# Edits to a helical minibinder against a VapC45 PIN-like domain

The target is a VapC45 PIN-like domain-containing protein from Actinomycetes. The binder is a 75-residue miniprotein with an N-terminal loop and two helices. All structures and binding outcomes described here are computational estimates, and none has been measured.

Target sequence: MAARAGEERFFADESVLGVGKALTIARRDTIHTGHVLIPEVPLGAKDPEWIPIVASKGLVALGRDGKMRTRPGERELIIEHKLRVIRIGDKRDLNGWDMLVRFVRYWGAIEEEITRRGEGPWFLSLMPDGLHEWQLRP

Starting binder sequence: MSDENLDLFGIPLTKKQSKKLAKILKDLRKERIAIVEDESLSDKEIDKKLDKLFKKYDDKVQKFEESAEKENEKQ

Predicted complex (target, then binder):
């Protein structure tokens, strides 16, 4: 809705779908799983389906860690497709509002890291005190 | 829950309630930008103002959520 075709820069994965919807309302550059501007990635899309598509569109992926930082095979896909990833990584039980605030609070730092790092692959953990790089290689 | 509902807190919102929340989020964005782009503020002053801003919006969002739950109970 708020996003315009060709202006999208960020993709919120299903782990933060509510945050993604909120960011779409507040920004023109953010879309999410199931968004009309990325019909190739419906709700329920698996990593081998959405990662190549999101990466090929040049989008930075926003999300949160699950039980493990990455699911089996996910790190390889991120590396192979040069995906740029930012995920909330702390273990606290954050609700959607808390996660939204975390992204909004550090959005300036996010923009700076995107500019400094350029091309992926890279993975940043968004912790209470800011962004921290997580090593993708074994 | 419907795709037309903004489900930020795990509660279903009507389309009207989603519009109210969207306005709150847009206002938050505007106030944050005004703080971080104010060249007269030091980094420490910006951090303090952002803490106050997010606390203010925690209160606003909590009141919004309580109001939305009460409206939904009447239906």
């Amino acid at each position: 809705m708020a996003a315009r075709a060709g202006e999208e820069r960020f993709f919120a994965d299903e782990s933060v779908l509510g945050v993604g919807k909120a960011l779409t309302i507040a920004r023109r550059d953010t879309i999410h799983t199931g968004h009309v501007l990325i019909p190739e990635v419906p709700l329920g899309a698996k990593d081998p389906e959405w990662i190549p598509i999101v990466a090929s569109k040049g989008l930075v992926a926003l999300g949160r860690d699950g039980k493990m930082r990455t699911r089996p095979g996910e790190r390889e896909l991120i590396i192979e497709h040069k995906l740029r990833v930012i995920r909330i990584g702390d273990k606290r039980d954050l609700n959607g509002w808390d996660m939204l605030v975390r992204f909004v609070r550090y959005w300036g730092a996010i923009e700076e890291e995107i500019t400094r790092r350029g091309e992926g692959p890279w993975f940043l953990s968004l912790m209470p005190d800011g962004l921290h790089e997580w090593q993708l290689r074994p | 829950m419907s795709d037309e509902n903004l489900d930020l807190f795990g509660i279903p919102l009507t389309k009207k309630q989603s519009k109210k929340l969207a306005k709150i989020l847009k206002d938050l964005r505007k106030e944050r930008i005004a703080i971080v782009e104010d060249e007269s503020l030091s980094d420490k002053e910006i951090d303090k103002k952002l803490d106050k801003l997010f606390k203010k919006y925690d209160d606003k969002v909590q009141k919004f959520e309580e109001s939305a739950e009460k409206e939904n109970e009447k239906q």

The site lies mainly on two helical stretches of the target. One presents K21, A22, I25 and A26, followed by R27 in a loop. The other presents G96, W97, L100, V101, V104 and R105. The surface is therefore largely nonpolar, with positive charges among the hydrophobic side chains.

In the starting model, the binder's loop and first helix reach both stretches, while its second helix runs along the one bearing W97. Each mutant is made from the running best, initially the starting design, and compared with it.

## Mutant 1: E to Y at position 4

Changing E to Y at position 4 is predicted to weaken binding. Binder E4 sits in the loop and has no persistent contact with the target. The mutant cannot be placed on the target with confidence, and the contacts do not explain why. The edit is dropped.

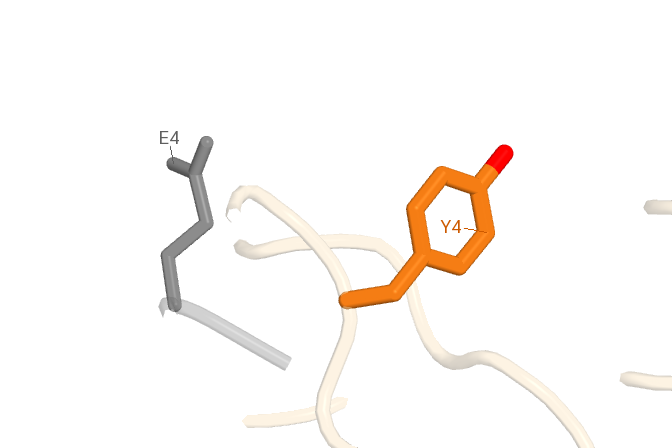
E to Y at position 4, overlaid on the earlier pose, with the old side chain gray and the new one orange; target residues, blue in the close-ups, are too distant to appear here. These views use one predicted model apiece and draw its polar contacts as dashes; the text counts only contacts that most of the models share.

## Mutant 2: R to F at position 32, D to E at 47, D to S at 51 and D to E at 58

With these four edits, computed binding goes down. Beforehand, R32 in the binder's first helix rests against target V104. In the second helix, D47 grazes target R105, D51 forms a salt bridge with it, and D58 hydrogen-bonds to target W97.

Serine cannot keep the salt bridge, and the longer glutamate may misplace the hydrogen bond. Without a reliable model of the complex, neither idea can be checked, and no single edit can be blamed. None is kept.

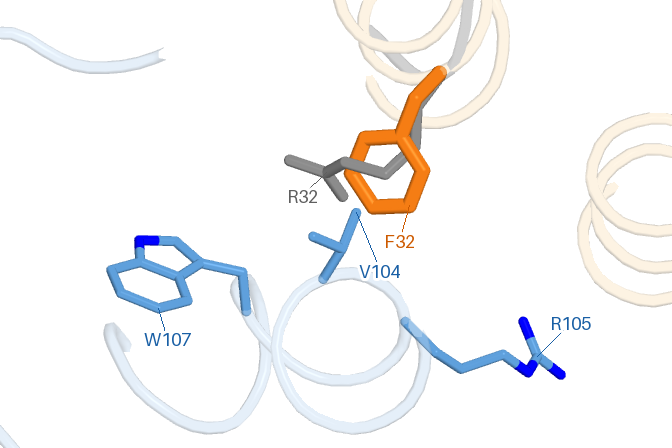
R to F at position 32, overlaid on the earlier pose, with target V104, R105 and W107.

## Mutant 3: L to M at position 28, F to L at 54, D to A at 58 and V to R at 61

This mutant comes out behind in the prediction. Binder L28, D58 and V61 all contact target W97, while F54 covers target V101, V104 and R105. Alanine gives up the hydrogen bond to the tryptophan, and arginine puts a long, charged side chain where a small hydrophobic one lay. Either could disturb the fit, but the mutant's placement is too uncertain to say. The starting design remains the running best.

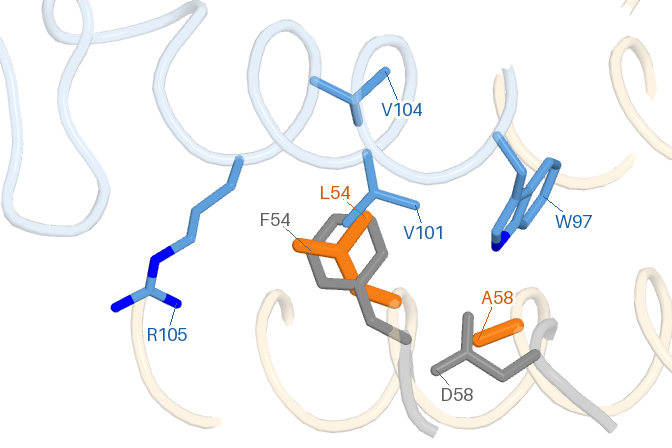
F to L at position 54 and D to A at position 58, with target W97, V101, V104 and R105.

## Mutant 4: F to Y at position 9 and R to Y at 32

The two tyrosines together are predicted to impair binding. In the running best, loop residue F9 leans on target W97, and R32 on target V104. The first edit adds a hydroxyl to a nonpolar contact, and the second replaces a flexible cation with a rigid ring. No dependable bound arrangement emerges, so the pair is discarded. Both mutants with an aromatic at 32 fare poorly, though each also carries other changes.

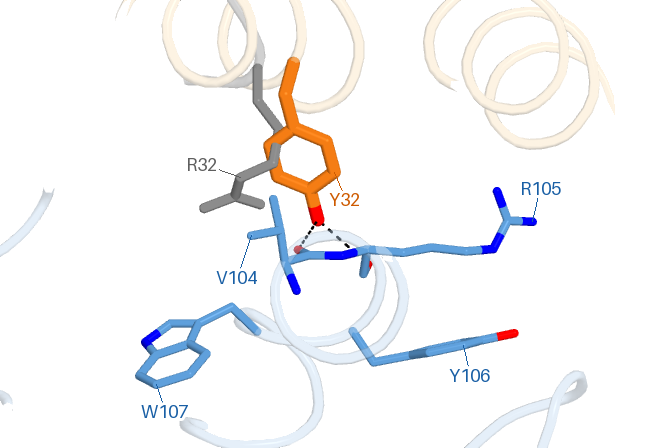
R to Y at position 32, with target V104, R105, Y106 and W107.

## Mutant 5: I to E at position 33, F to L at 54, D to T at 58 and A to V at 68

This combination is predicted to strengthen binding. Binder positions 33 and 68, in the first and second helices, stay clear of the target before and after. L54 keeps the phenylalanine's contacts with target V101 and R105 but not V104. T58 preserves the hydrogen bond to target W97 and also lies against its ring system. Threonine plausibly suits this spot because its hydroxyl can accept a hydrogen bond while its methyl group adds nonpolar surface.

Elsewhere, binder L8 gains target V19, binder L25 gains I25, and the hydrogen bond from binder R29 shifts from the backbone of target A26 to that of I25. Binder F9 and A22 lose their contacts with target W97 and I25, respectively. Credit belongs to the set, and all four edits enter the running best.

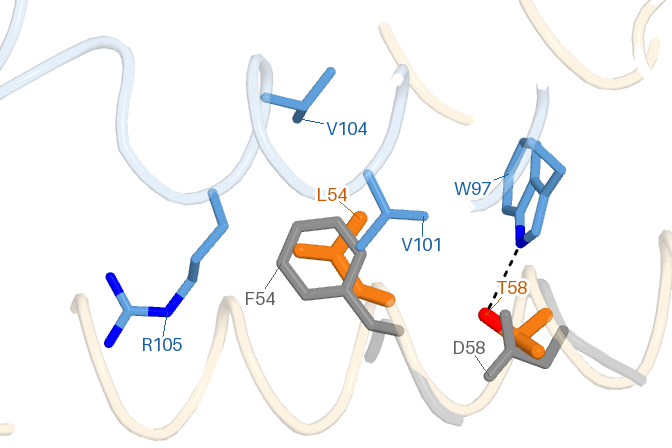
F to L at position 54 and D to T at position 58, with target W97, V101, V104 and R105.

## Mutant 6: Y to F at position 57

Changing Y to F at position 57 is computed to be strongly unfavorable. Binder Y57, in the second helix, lies against target W97, and the mutant has no trustworthy bound model. Only a hydroxyl is removed, which suggests that this group matters, perhaps by positioning the ring. The contacts show no hydrogen bond from it to the target, so its role is unexplained. Tyrosine stays.

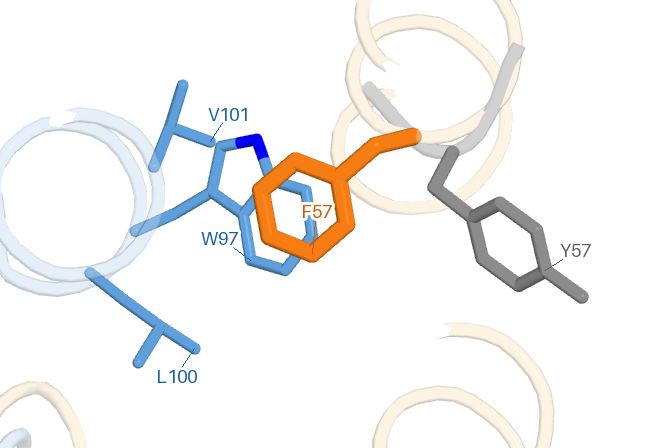
Y to F at position 57, overlaid on the earlier pose, with target W97, L100 and V101.

## Mutant 7: D to K at position 43

Computed binding goes up with D to K at position 43. Neither side chain, in the binder's second helix, holds a stable target contact in this comparison. Binder R29 loses its hydrogen bond to the backbone of target I25, but also leaves the vicinity of target R28, a like charge. Reversing the charge at 43 may improve longer-range electrostatics, although these contacts do not establish a cause. K43 is carried forward.

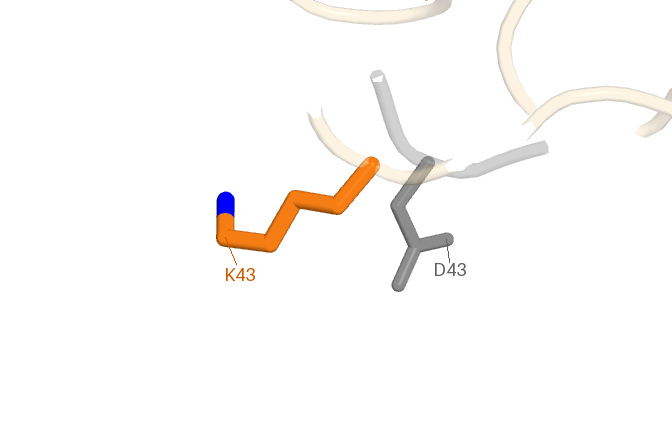
D to K at position 43, with no target residue near enough to be drawn.

## Mutant 8: V to G at position 61

Changing V to G at position 61 is predicted to weaken binding greatly. Binder V61 sits against target W97, which glycine only brushes. Binder T58 also loses its hydrogen bond to W97, and L54 loses a contact with target V104 seen in this comparison. New contacts from binder L21 and L25 to W97, and from L28 to V104, evidently do not compensate. Glycine probably leaves a gap beside the tryptophan and may loosen the helix. Valine is retained.

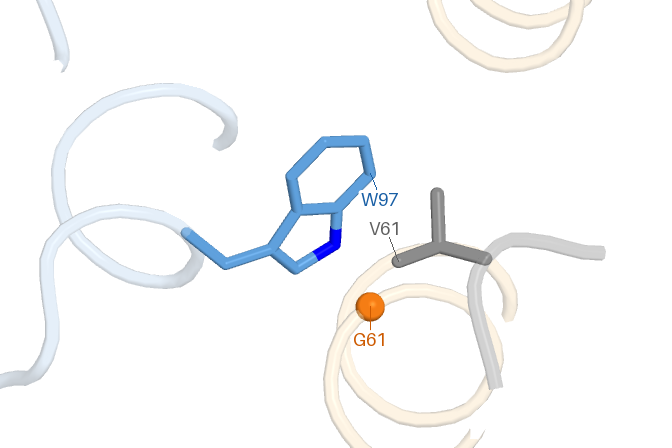
V to G at position 61, with target W97.

## Mutant 9: Q to N at position 62 and N to L at 72

This pair comes out ahead in the prediction. Both positions lie in the binder's second helix, and neither engages the target before or after. The only contact gained is between binder L6 and target A22, far away in sequence. Leucine favors helices more than asparagine does, so L72 might steady the helix end, but the gain is largely unexplained and cannot be assigned to either edit. Both join the running best.

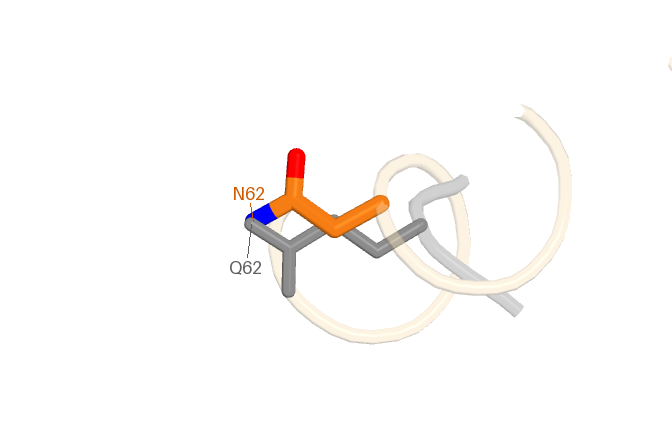
Q to N at position 62, with no target residue within drawing range.

## Mutant 10: S to D at position 2, N to R at 5, L to I at 6 and L to A at 54

Computed binding falls sharply with these four edits. In the running best, loop residues S2 and N5 skim target K21, while L6 spans target K21, A22 and I25. Binder L54 covers target V101 and R105.

Arginine could repel K21, isoleucine branches differently from leucine, and alanine offers V101 much less surface. These remain possibilities, since the edits come together and the complex cannot be modelled reliably. All are rejected.

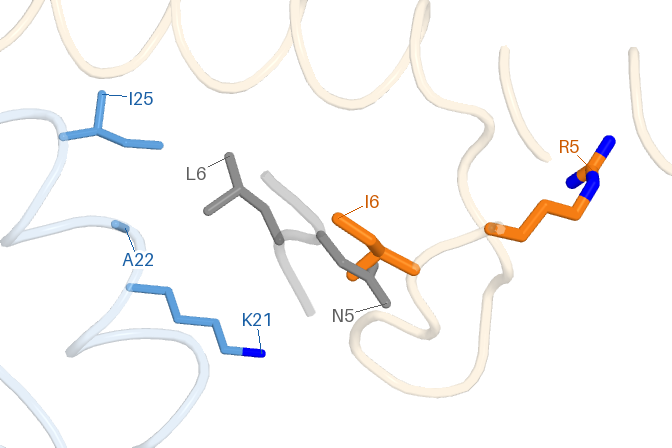
L to I at position 6 and N to R at position 5, overlaid on the earlier pose, with target K21, A22 and I25.

## Mutant 11: V to G at position 61

Applied to the updated running best, V to G at position 61 is again predicted to impair binding severely. Close contact with target W97 dwindles to a graze. Binder Y57 and T58 lose their packing and hydrogen bond with W97, and D47 no longer rests against target R105. Binder F9, L21 and L25 meet the tryptophan instead. The repeat suggests that valine helps hold its helical neighbors in place, and it stays.

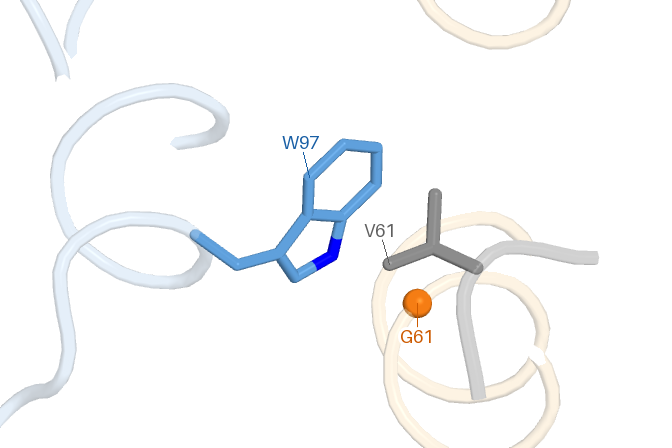
V to G at position 61, shown beside target W97.

## Mutant 12: S to N at position 18 and V to G at 61

This double mutant is computed to be unfavorable. Position 18, in the binder's first helix, is off the interface with either residue, and G61 again hardly reaches target W97. Binder F9 and L21 move onto W97, and binder M1 onto target I25. Meanwhile, binder L8, K26 and R29 lose interactions with target A22, I25 and A26, respectively. The setback is milder than with glycine alone, for no clear structural reason. Neither edit is kept.

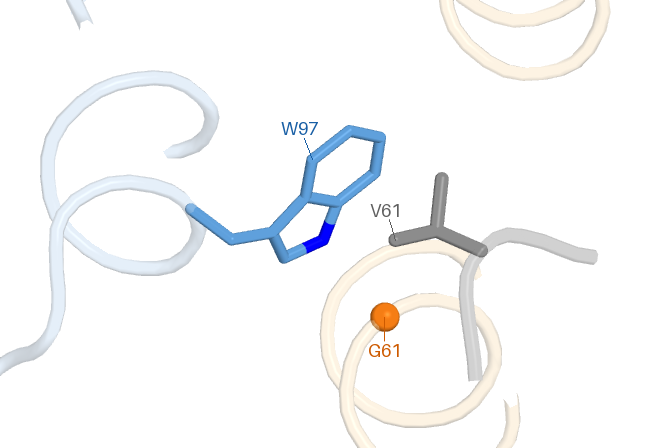
V to G at position 61 in the double mutant, with target W97.

## Mutant 13: K to R at position 26

Changing K to R at position 26 leaves predicted binding about the same. Binder K26, in the first helix, lies along target I25, presumably through its aliphatic stem. Arginine keeps the charge but touches target M1 and I25 only lightly. This contact appears to tolerate some loosening, and the running best is unchanged.

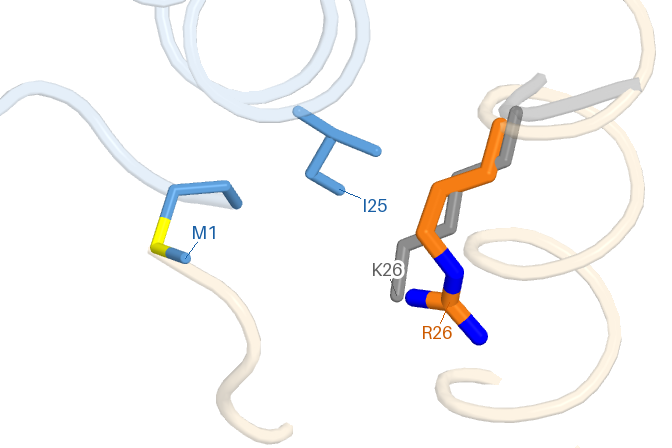
K to R at position 26, with target M1 and I25.

## Mutant 14: E to Y at position 4 and L to I at 50

Together these edits make little difference to computed binding. Binder Y4 now reaches target I25, which the glutamate did not. Position 50, in the second helix, skims target R105 with either side chain. Binder D47 loses its packing and salt bridge with R105, while R29 moves its hydrogen bond from target A26 to I25 and approaches the like-charged R28.

Gains and losses may cancel. Set beside mutant 1, the result suggests that the effect of Y4 depends on the surrounding sequence. Neither edit is adopted.

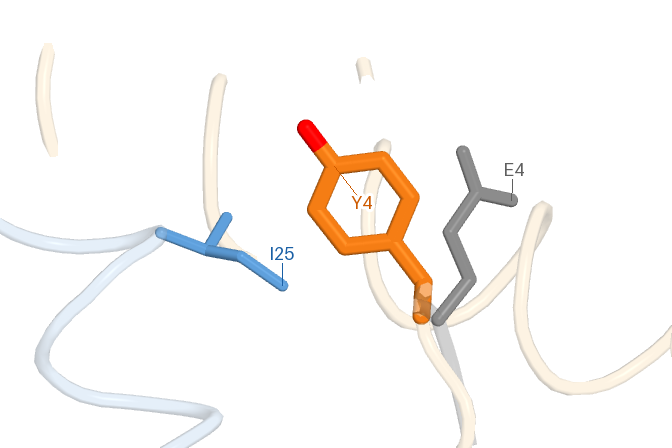
E to Y at position 4, with target I25.

## Mutant 15: R to K at position 29

Predicted binding holds level with R to K at position 29. Binder R29, in the first helix, rests on target A26 and hydrogen-bonds to its backbone. Lysine keeps the nonpolar contact without the hydrogen bond, which therefore seems dispensable. With no gain, arginine remains.

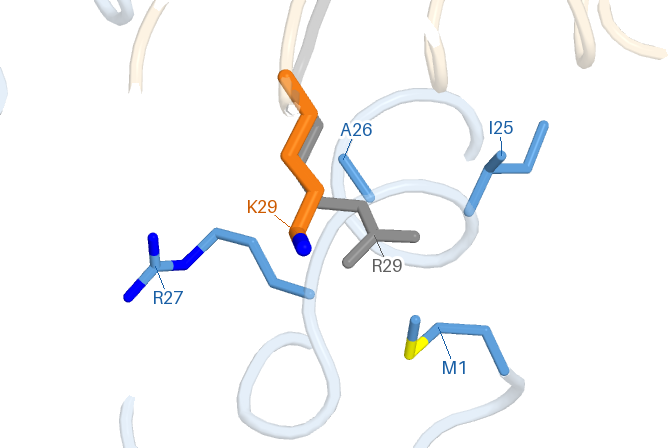
R to K at position 29, with target M1, I25, A26 and R27.

## Mutant 16: D to E at position 47 and L to M at 54

This mutant comes out far behind in the prediction. Binder D47 lies against target R105 and forms a salt bridge with it, whereas E47 has no lasting contact. M54 touches target W97, V101 and V104 but gives up the leucine's contact with R105. Binder L6 also leaves target A22, and R29 loses its backbone hydrogen bond.

Withdrawing from R105 at both positions may be the cost. The salt bridge alone is an unlikely explanation, since mutant 14 loses it with little net effect. Both edits are dropped.

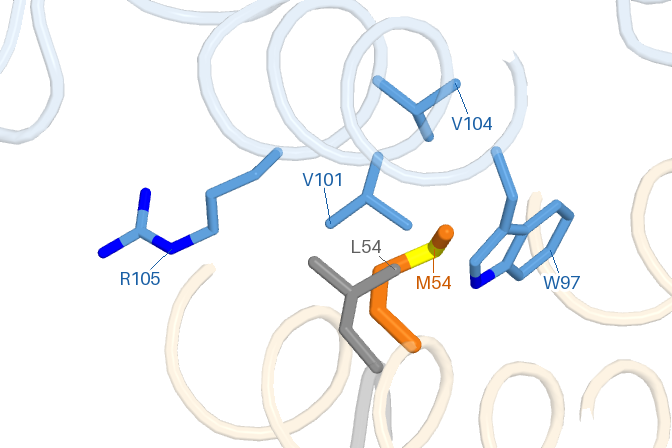
L to M at position 54, with target W97, V101, V104 and R105.

## Mutant 17: L to M at position 21 and S to E at 67

These two edits are computed to be roughly neutral. Binder M21, in the first helix, reaches target W97, where leucine had no regular contact. Position 67, in the second helix, stays away from the target, and R29 loses its hydrogen bond to target A26. An added contact with the tryptophan thus brings no net predicted gain, and the pair is not kept.

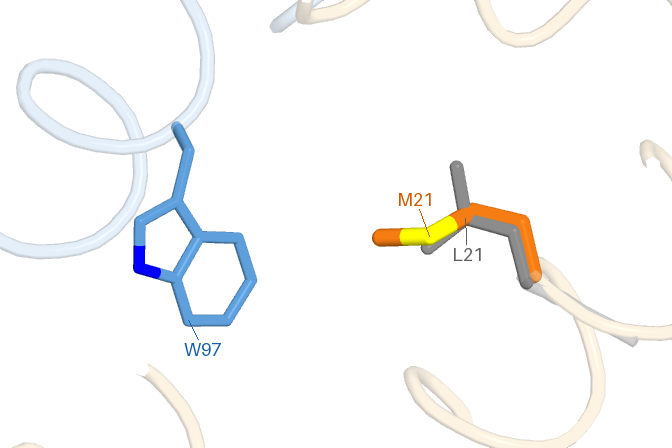
L to M at position 21, with target W97.

## The final design

The overall best is mutant 9, which also carries the edits of mutants 5 and 7. It is predicted to bind far better than the starting design, and its interface is modelled with confidence.

Final binder sequence: MSDENLDLFGIPLTKKQSKKLAKILKDLRKEREAIVEDESLSKKEIDKKLDKLLKKYTDKVNKFEESVEKELEKQ

In the final model, binder K43 forms a salt bridge with target E112. This contact is not evident when the lysine is introduced, but it offers a possible reason for the benefit. Binder L8 lies among target G18, A22, G96 and W97 and makes a backbone-to-backbone hydrogen bond with G96.

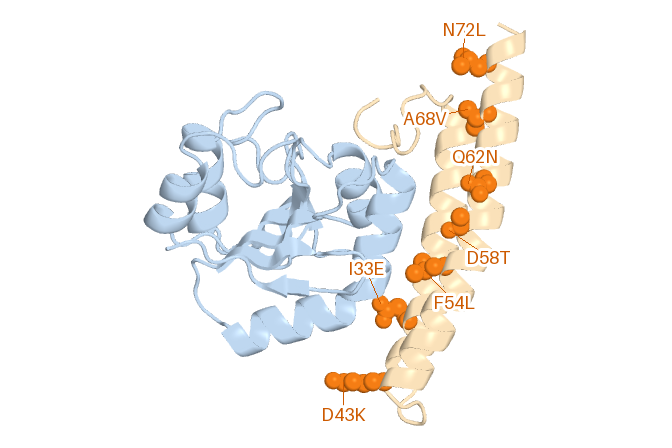
The final complex, with the target pale blue, the binder pale orange and the side chains that differ from the start as orange spheres.

## What this target wants from a binder

The predictions favor a close fit around target W97, provided by binder L8, L28, Y57, T58 and V61. Single edits give the firmest evidence: tyrosine is much preferred to phenylalanine at 57, and valine to glycine at 61. Threonine at 58 combines a hydrogen bond with nonpolar contact, though it is tested only within a group.

Near target R105, the favored design has aspartates at 47 and 51, with leucine at 54 also covering V101. Lysine is preferred to aspartate at 43, near target E112. On the other target helix, binder L6, A22, L25, K26 and R29 supply nonpolar contact around A22, I25 and A26, and either lysine or arginine is tolerated at 26 and 29.

Besides G61 and F57, the predictions discourage combinations that disturb the contacts with R105 or place an aromatic at 32, although individual blame there is uncertain. They favor preserving the arrangement of the second helix against W97 and R105 over simply adding contacts.